Designing a helical minibinder against GL24451

How does a small protein hold on to a surface that is partly oily and partly charged? The site on GL24451, a protein from the pseudoobscura subgroup, mixes hydrophobic side chains with acids and bases, mostly on helices. A binder has to cover the former without stranding the latter away from water or a partner.

The target sequence is: MSMDIRYMTKSWRSFVCKGRTAMKSICHLRKLISDAEYRLNNLHNERGLRTGDKQIRVLNERLANPMATMKMILDKLLIIRDKTCQYLSTTRMCMDDEILCNYEITPNLRTPQLLEILEFLRSRFDPEWEVKEMVVLALDNIGSAEDMEMLIDAWGNCRHAGGEEFSQKLNEYLDALMGNH

The 94-residue starting design is: LLEIFLAKFERYMKIFEEDDDDDDDDDDDDDDEIRRIKRKFRKQSEKYKKQLERPLGKGDPDSAKEIIRIALKFLLAFMEYRGQLRKAKRRRRR

Predicted complex (target, then binder):
Amino acid sequence: MSMDIRYMTKSWRSFVCKGRTAMKSICHLRKLISDAEYRLNNLHNERGLRTGDKQIRVLNERLANPMATMKMILDKLLIIRDKTCQYLSTTRMCMDDEILCNYEITPNLRTPQLLEILEFLRSRFDPEWEVKEMVVLALDNIGSAEDMEMLIDAWGNCRHAGGEEFSQKLNEYLDALMGNH
Amino acid sequence: LLEIFLAKFERYMKIFEEDDDDDDDDDDDDDDEIRRIKRKFRKQSEKYKKQLERPLGKGDPDSAKEIIRIALKFLLAFMEYRGQLRKAKRRRRR
Repeated sequence: MSMDIRYMTKSWRSFVCKGRTAMKSICHLRKLISDAEYRLNNLHNERGLRTGDKQIRVLNERLANPMATMKMILDKLLIIRDKTCQYLSTTRMCMDDEILCNYEITPNLRTPQLLEILEFLRSRFDPEWEVKEMVVLALDNIGSAEDMEMLIDAWGNCRHAGGEEFSQKLNEYLDALMGNH
Repeated sequence: LLEIFLAKFERYMKIFEEDDDDDDDDDDDDDDEIRRIKRKFRKQSEKYKKQLERPLGKGDPDSAKEIIRIALKFLLAFMEYRGQLRKAKRRRRR
């Protein structure tokens, strides 16, 4: 259980980092497309227009991979969030059972302590996933340089499920429950 | 898609309004930091609500993009507000 929780938080951070890299690729490609479209608008011969159109088509084809990567990452983050919800739901059911409500999972981890950890994780992953869902949805619809700067910042902003505050509190829970006496 | 963003805007505005109304009259435990956090977000929420009025009356693609930008900025501000409020309340309850 504690190894799964550590794996989930490490995986979350890893996927957010990969998503930031993919978003920077999207930003770069959209800049290249914008520049190519500007050059195409200044061309007056048929050969130049066909070459410019081909260049833009190739760039849009290249954009598909990092866009698909962002959608895959969002699905992976959803799996982490949903697993947390599943563990939380199961643990809440155990709290209603006369035998399981204070079951010793490990020497220093009983059912109420596990519930506290899972409620903490859910309280942090839910709002983070919601922001990231909106960023990915917005990527299909806005994409100016200013828009991309806002979206990259929003994606990387881990106010709830990242950063030093989150890591410190998570470690405090895990240390207390793992029996670091 | 635009409907999803507007639904989120409305939902979180309602949550804030309920939270703000509940704390105004009866919470003597609020310190100056919590009141400042709420006041800051109240100003931001009113600003975003007003900014949304113009593009909502139009149906063109540029107005739809502006609605998405405004709704996303509001969501980010709301999430910051909730984070700051959580931290301030935890320090007080110690």

All structures and outcomes here come from computational prediction, not from experiments. Each trial makes one or two swaps in the binder and is compared with the baseline, the best design up to that point.

What does Phe5→Ile + Arg90→Ile do? Phe5, in the binder's first helix, lies against the target's Met134, Leu137 and Ala138, while Arg90, in the third, forms a salt bridge with target Glu165 near the like-charged Lys169. The design ranks worse. Ile5 reaches only Met134, and Ile90 has no lasting partner. Either loss could be responsible.

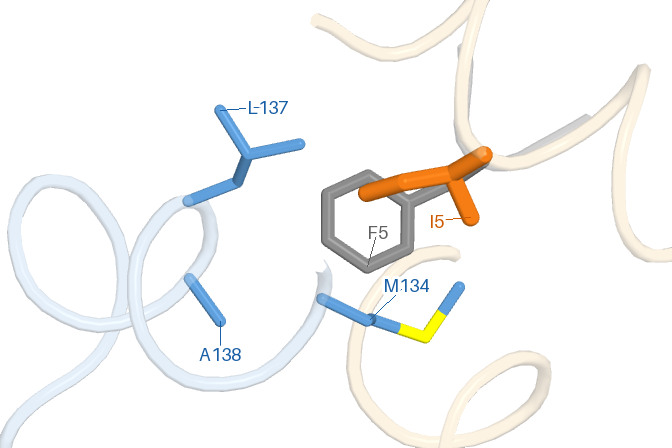
Phe5→Ile beside Met134, Leu137 and Ala138, with the old side chain gray, the new one orange and the target's residues blue. These views use one predicted model apiece and draw its polar contacts as dashes; the text follows the consensus of the predictions, so the two can differ.

How does Phe5→Met fare, with a flexible chain replacing the ring on that same hydrophobic patch? Computed binding goes down. Met5 keeps only the target's Met134, which the binder's Ile4 also stops touching. Oiliness alone seems insufficient, and the ring's breadth probably matters.

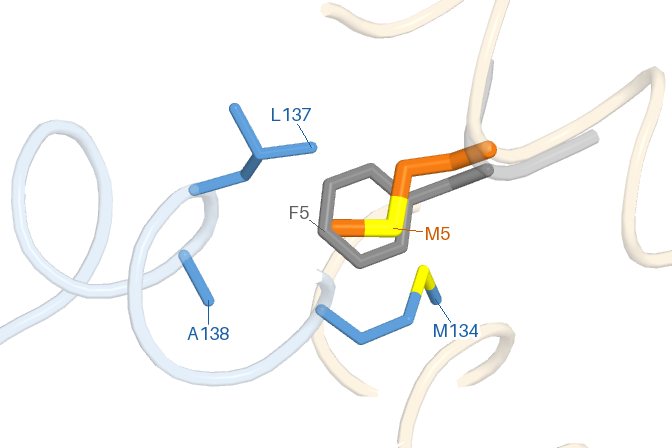
Phe5→Met with target Met134, Leu137 and Ala138.

What about Phe5→Ile + Lys65→Arg, where Lys65, in the third helix, rests against the target's Ile142? This is a poorer predicted binder. Arg65 adds target Asn141, but Ile5 again misses Leu137 and Ala138. The missing ring is a likely cause, though the arginine's own effect is not isolated.

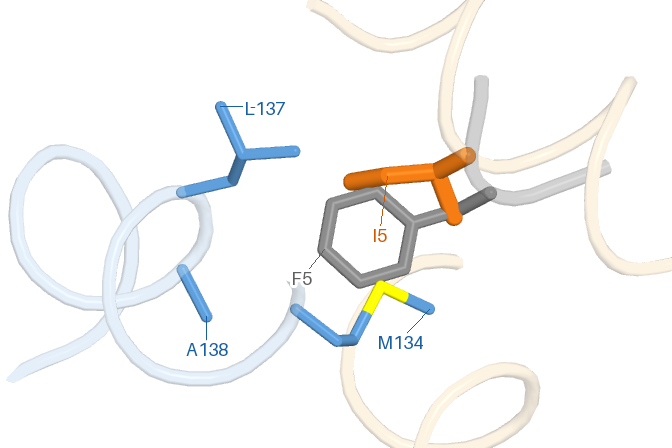
Phe5→Ile near target Met134, Leu137 and Ala138.

What comes of Leu1→Ser, at the binder's tip, where leucine touches the target's Leu137 and Asn141? The modelled interaction gets stronger, and Ser1 enters the baseline. It gives up the hydrophobic contact and hydrogen-bonds to Asn141. A small hydroxyl plausibly suits this polar edge better than a hydrocarbon does.

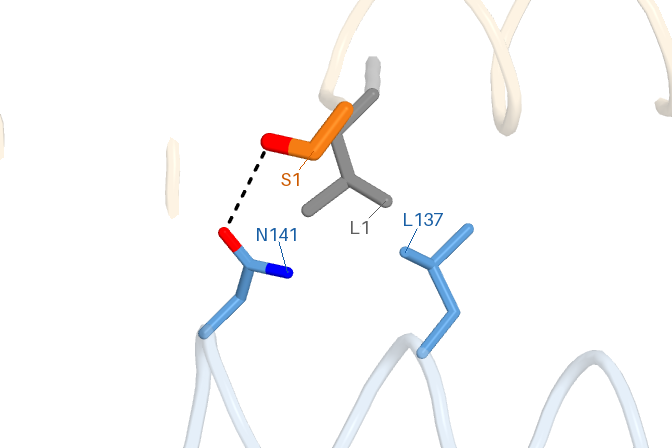
Leu1→Ser next to target Leu137 and Asn141.

How does the design respond to Lys8→Ile? This first-helix lysine forms a salt bridge with the target's Glu130 and leans on Met134. The ranking is about the same, so Lys8 stays. Ile8 keeps Met134 and the binder's Ile4 regains it, which may offset the lost bridge.

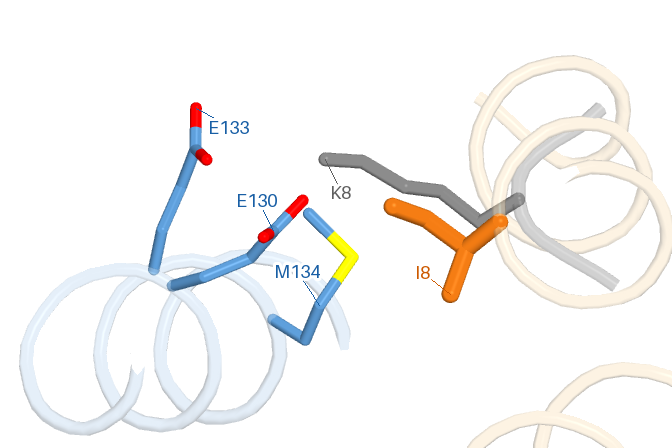
Lys8→Ile with target Glu130, Glu133 and Met134.

What happens with Ile4→Phe + Arg90→Glu? Ile4 touches the target's Leu137, and Arg90 pairs with Glu165 while sitting near the positive Arg124 and Lys169. The design ranks better, and both swaps are carried forward. Phe4 spreads across target Glu133, Met134 and Leu137, and Glu90 forms a salt bridge with Lys169, although the binder's Lys8 loses its bridge to Glu130. Wider coverage and relief of repulsion are both plausible reasons, and this trial cannot separate them.

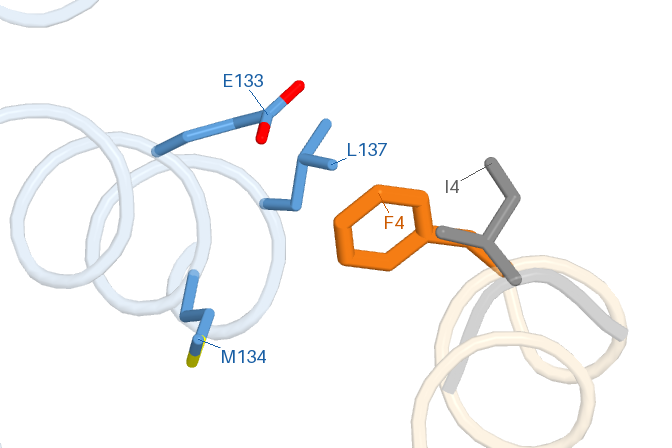
Ile4→Phe beside target Glu133, Met134 and Leu137.

What is the effect of Met79→His? This third-helix methionine contacts the target's Pro127 and Val131 and has a backbone hydrogen bond with His160. Computed binding holds roughly level, and the swap is not kept. His79 touches the same residues and also hydrogen-bonds to His160, so it appears to fill much the same role.

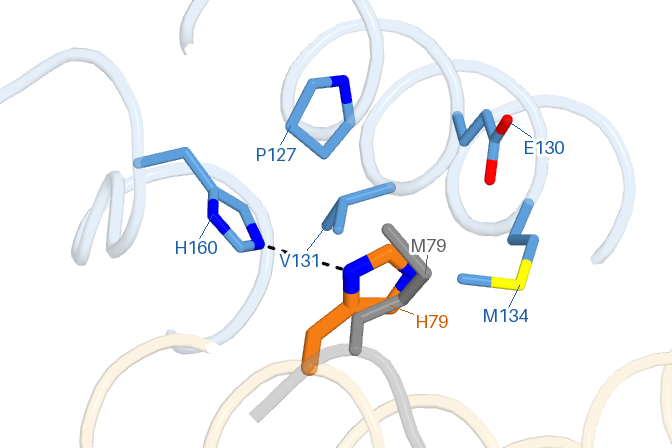
Met79→His among target Pro127, Val131 and His160.

What does Gln44→Ala do, in the second helix, where glutamine has no regular contact with the target? The design ranks about the same, and the baseline stands. Ala44 is also out of reach. The bridge from binder Lys8 to target Glu130 reappears without evident benefit.

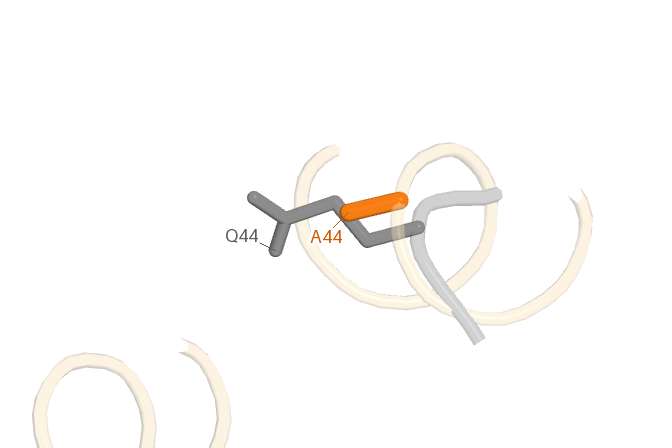
Gln44→Ala, with no target residue close enough to be drawn.

And Arg11→Lys + Gln44→Ala, where neither the first-helix arginine nor the glutamine consistently touches the target? The result is expected to be a weaker binder. Neither new residue gains a contact. Since Ala44 alone made little difference, suspicion falls on Lys11, but the contacts do not explain the drop.

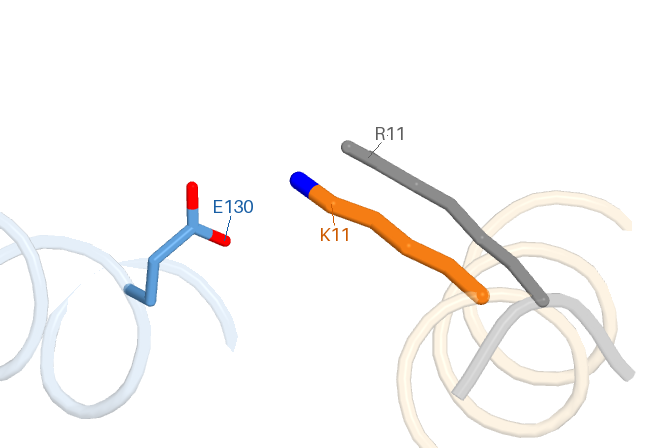
Arg11→Lys with target Glu130.

What follows from Phe4→Glu + Glu80→Ala? Phe4 covers the target's Glu133, Met134 and Leu137, and Glu80, in the third helix, forms a salt bridge with the loop residue Arg159. The modelled interaction gets weaker. Glu4 keeps Leu137 but puts a negative charge beside Glu133, while Ala80 only grazes Arg159. The binder's Tyr12 also loses its hydrogen bond to Glu130. Repulsion, reduced coverage and broken polar links could all contribute.

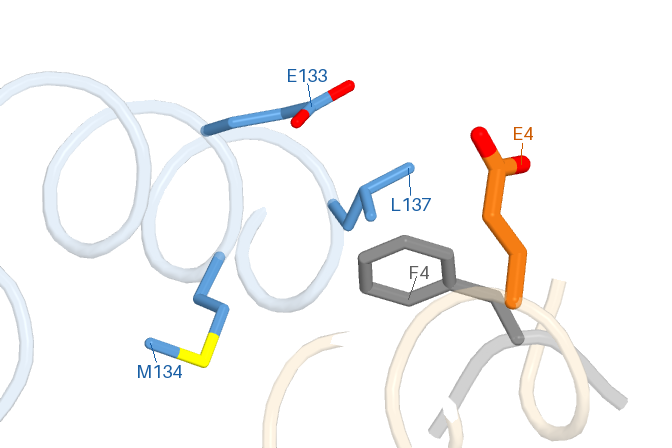
Phe4→Glu near target Glu133, Met134 and Leu137.

How does Tyr12→Phe + Leu72→Phe turn out? Tyr12, in the first helix, hydrogen-bonds to the target's Glu130, and Leu72, in the third, touches Met134 and Met150. Predicted binding is little changed, and neither swap is adopted. Phe72 extends to target Val135, Ala138, Leu151 and Ala154, but Phe12 lacks the hydroxyl that Glu130 accepted a bond from, and binder Met79 loses its hydrogen bond with His160. Gains and losses may cancel.

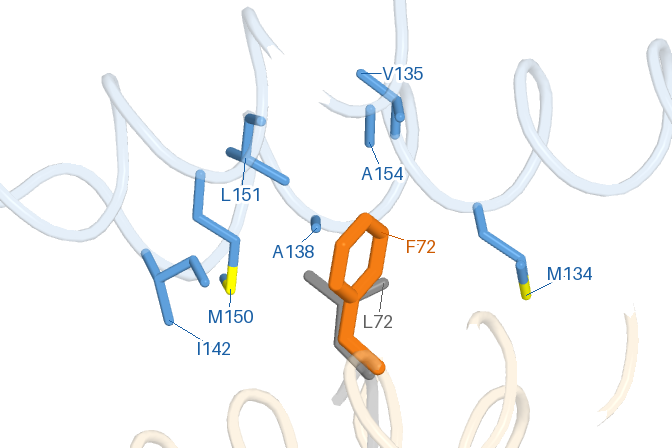
Leu72→Phe among target Met134, Val135, Ala138, Met150, Leu151 and Ala154.

What does Phe5→Glu do, putting an acid where the ring meets the target's Met134, Leu137 and Ala138? The design ranks worse. Glu5 retains only Met134, as isoleucine and methionine did. The shared loss of coverage is the simplest explanation, and a charge against an oily surface may add a cost.

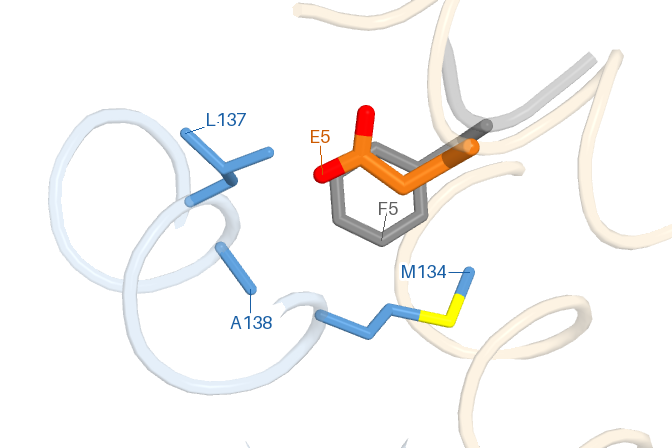
Phe5→Glu beside target Met134, Leu137 and Ala138.

What of Leu75→Gly + Met79→His, a turn apart in the third helix? Leu75 contacts the target's Met134, and Met79 meets Pro127, Val131 and His160. Computed binding goes up, and both swaps join the baseline. Gly75 hardly reaches Met134, and His79 keeps methionine's partners. Elsewhere, binder Tyr12 now touches Met134, Leu72 reaches Leu151, and Lys8 pairs with Glu130 again. His79 alone made little difference, which points to the glycine or to the combination. Glycine usually destabilizes a helix, but removing bulk here may let its neighbours settle against the target.

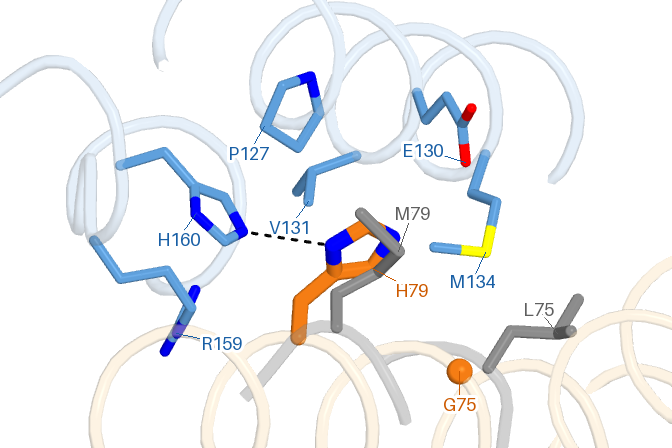
Leu75→Gly + Met79→His with target Pro127, Val131, Met134 and His160.

How does Asp60→Ser + Glu80→Asp compare? Asp60 sits in a binder loop with no settled target contact, and Glu80 pairs with the target's Arg159. The modelled interaction is about as strong as before, so the baseline is unchanged. Ser60 stays off the interface and Asp80 preserves the salt bridge, suggesting that either acid can serve.

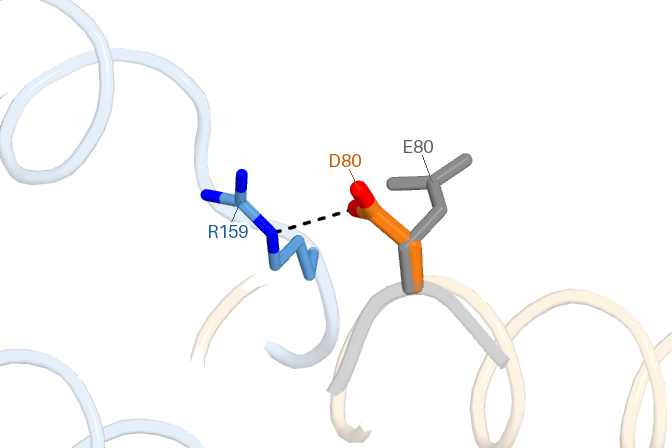
Glu80→Asp next to target Arg159.

What do we get from Asp32→Arg + Gly83→Arg? Asp32, in the second helix, has no persistent target partner, and Gly83, in the third, just brushes the target's His160. The design is neither a clearly better nor a clearly poorer predicted binder, and the swaps are dropped. Arg32 makes no contact, while Arg83 lies against target Arg159, where like charges may offset the added surface.

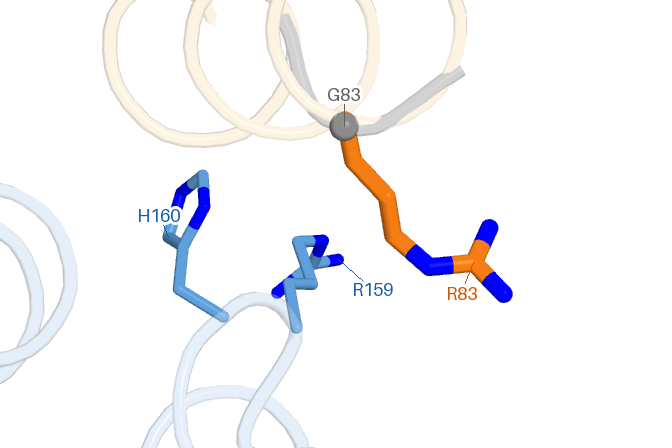
Gly83→Arg near target Arg159 and His160.

What does Arg86→Lys change, where the third-helix arginine rests against the target's equally positive Arg124? The ranking barely moves, and Arg86 remains. Lys86 hydrogen-bonds to the backbone of target Ser123 but is still close to Arg124, so any repulsion probably persists.

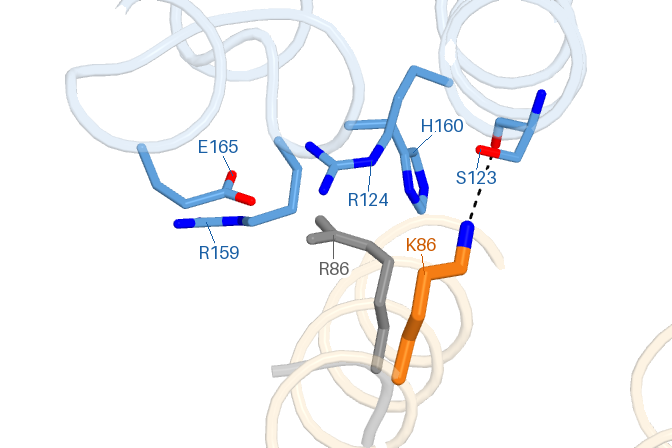
Arg86→Lys with target Ser123 and Arg124.

The best design overall carries Leu1→Ser + Ile4→Phe + Leu75→Gly + Met79→His + Arg90→Glu. It ranks far better than the start, and its interface is predicted with confidence.

Its sequence is: SLEFFLAKFERYMKIFEEDDDDDDDDDDDDDDEIRRIKRKFRKQSEKYKKQLERPLGKGDPDSAKEIIRIALKFGLAFHEYRGQLRKAKERRRR

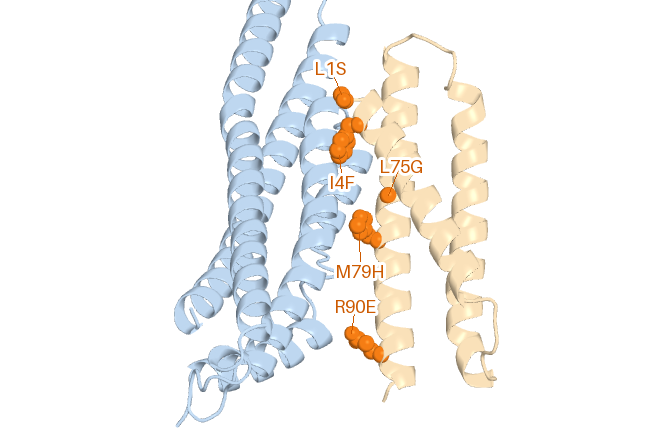
The whole final complex, with the target pale blue, the binder pale orange and the side chains that differ from the start as orange spheres.

So what does this target want from a binder? The predictions favor broad hydrophobic coverage around its Met134, Leu137 and Ala138. Binder Phe5 has the firmest support, since every design that replaces it ranks worse. Phe4 widens that coverage, and Leu72 and Leu76 continue it toward the target's Met150, Leu151 and Ala154. Bulk is not favored everywhere: the best design pairs Gly75 with His79, and has a small polar serine at position 1.

Around this core, the predictions favor complementary charges and hydrogen bonds. In the final model, binder Lys8, Arg11 and Tyr12 meet target Glu130, Arg69 pairs with Asp147, an acid at position 80 pairs with Arg159, and Glu90 pairs with Arg124 and Lys169. These links are not all shown to be essential, and the one from Lys8 can be traded away with little predicted change. The swaps to avoid are isoleucine, methionine or glutamate at position 5 and, less certainly, an acid at position 4, loss of the acid at 80, and lysine in place of Arg11.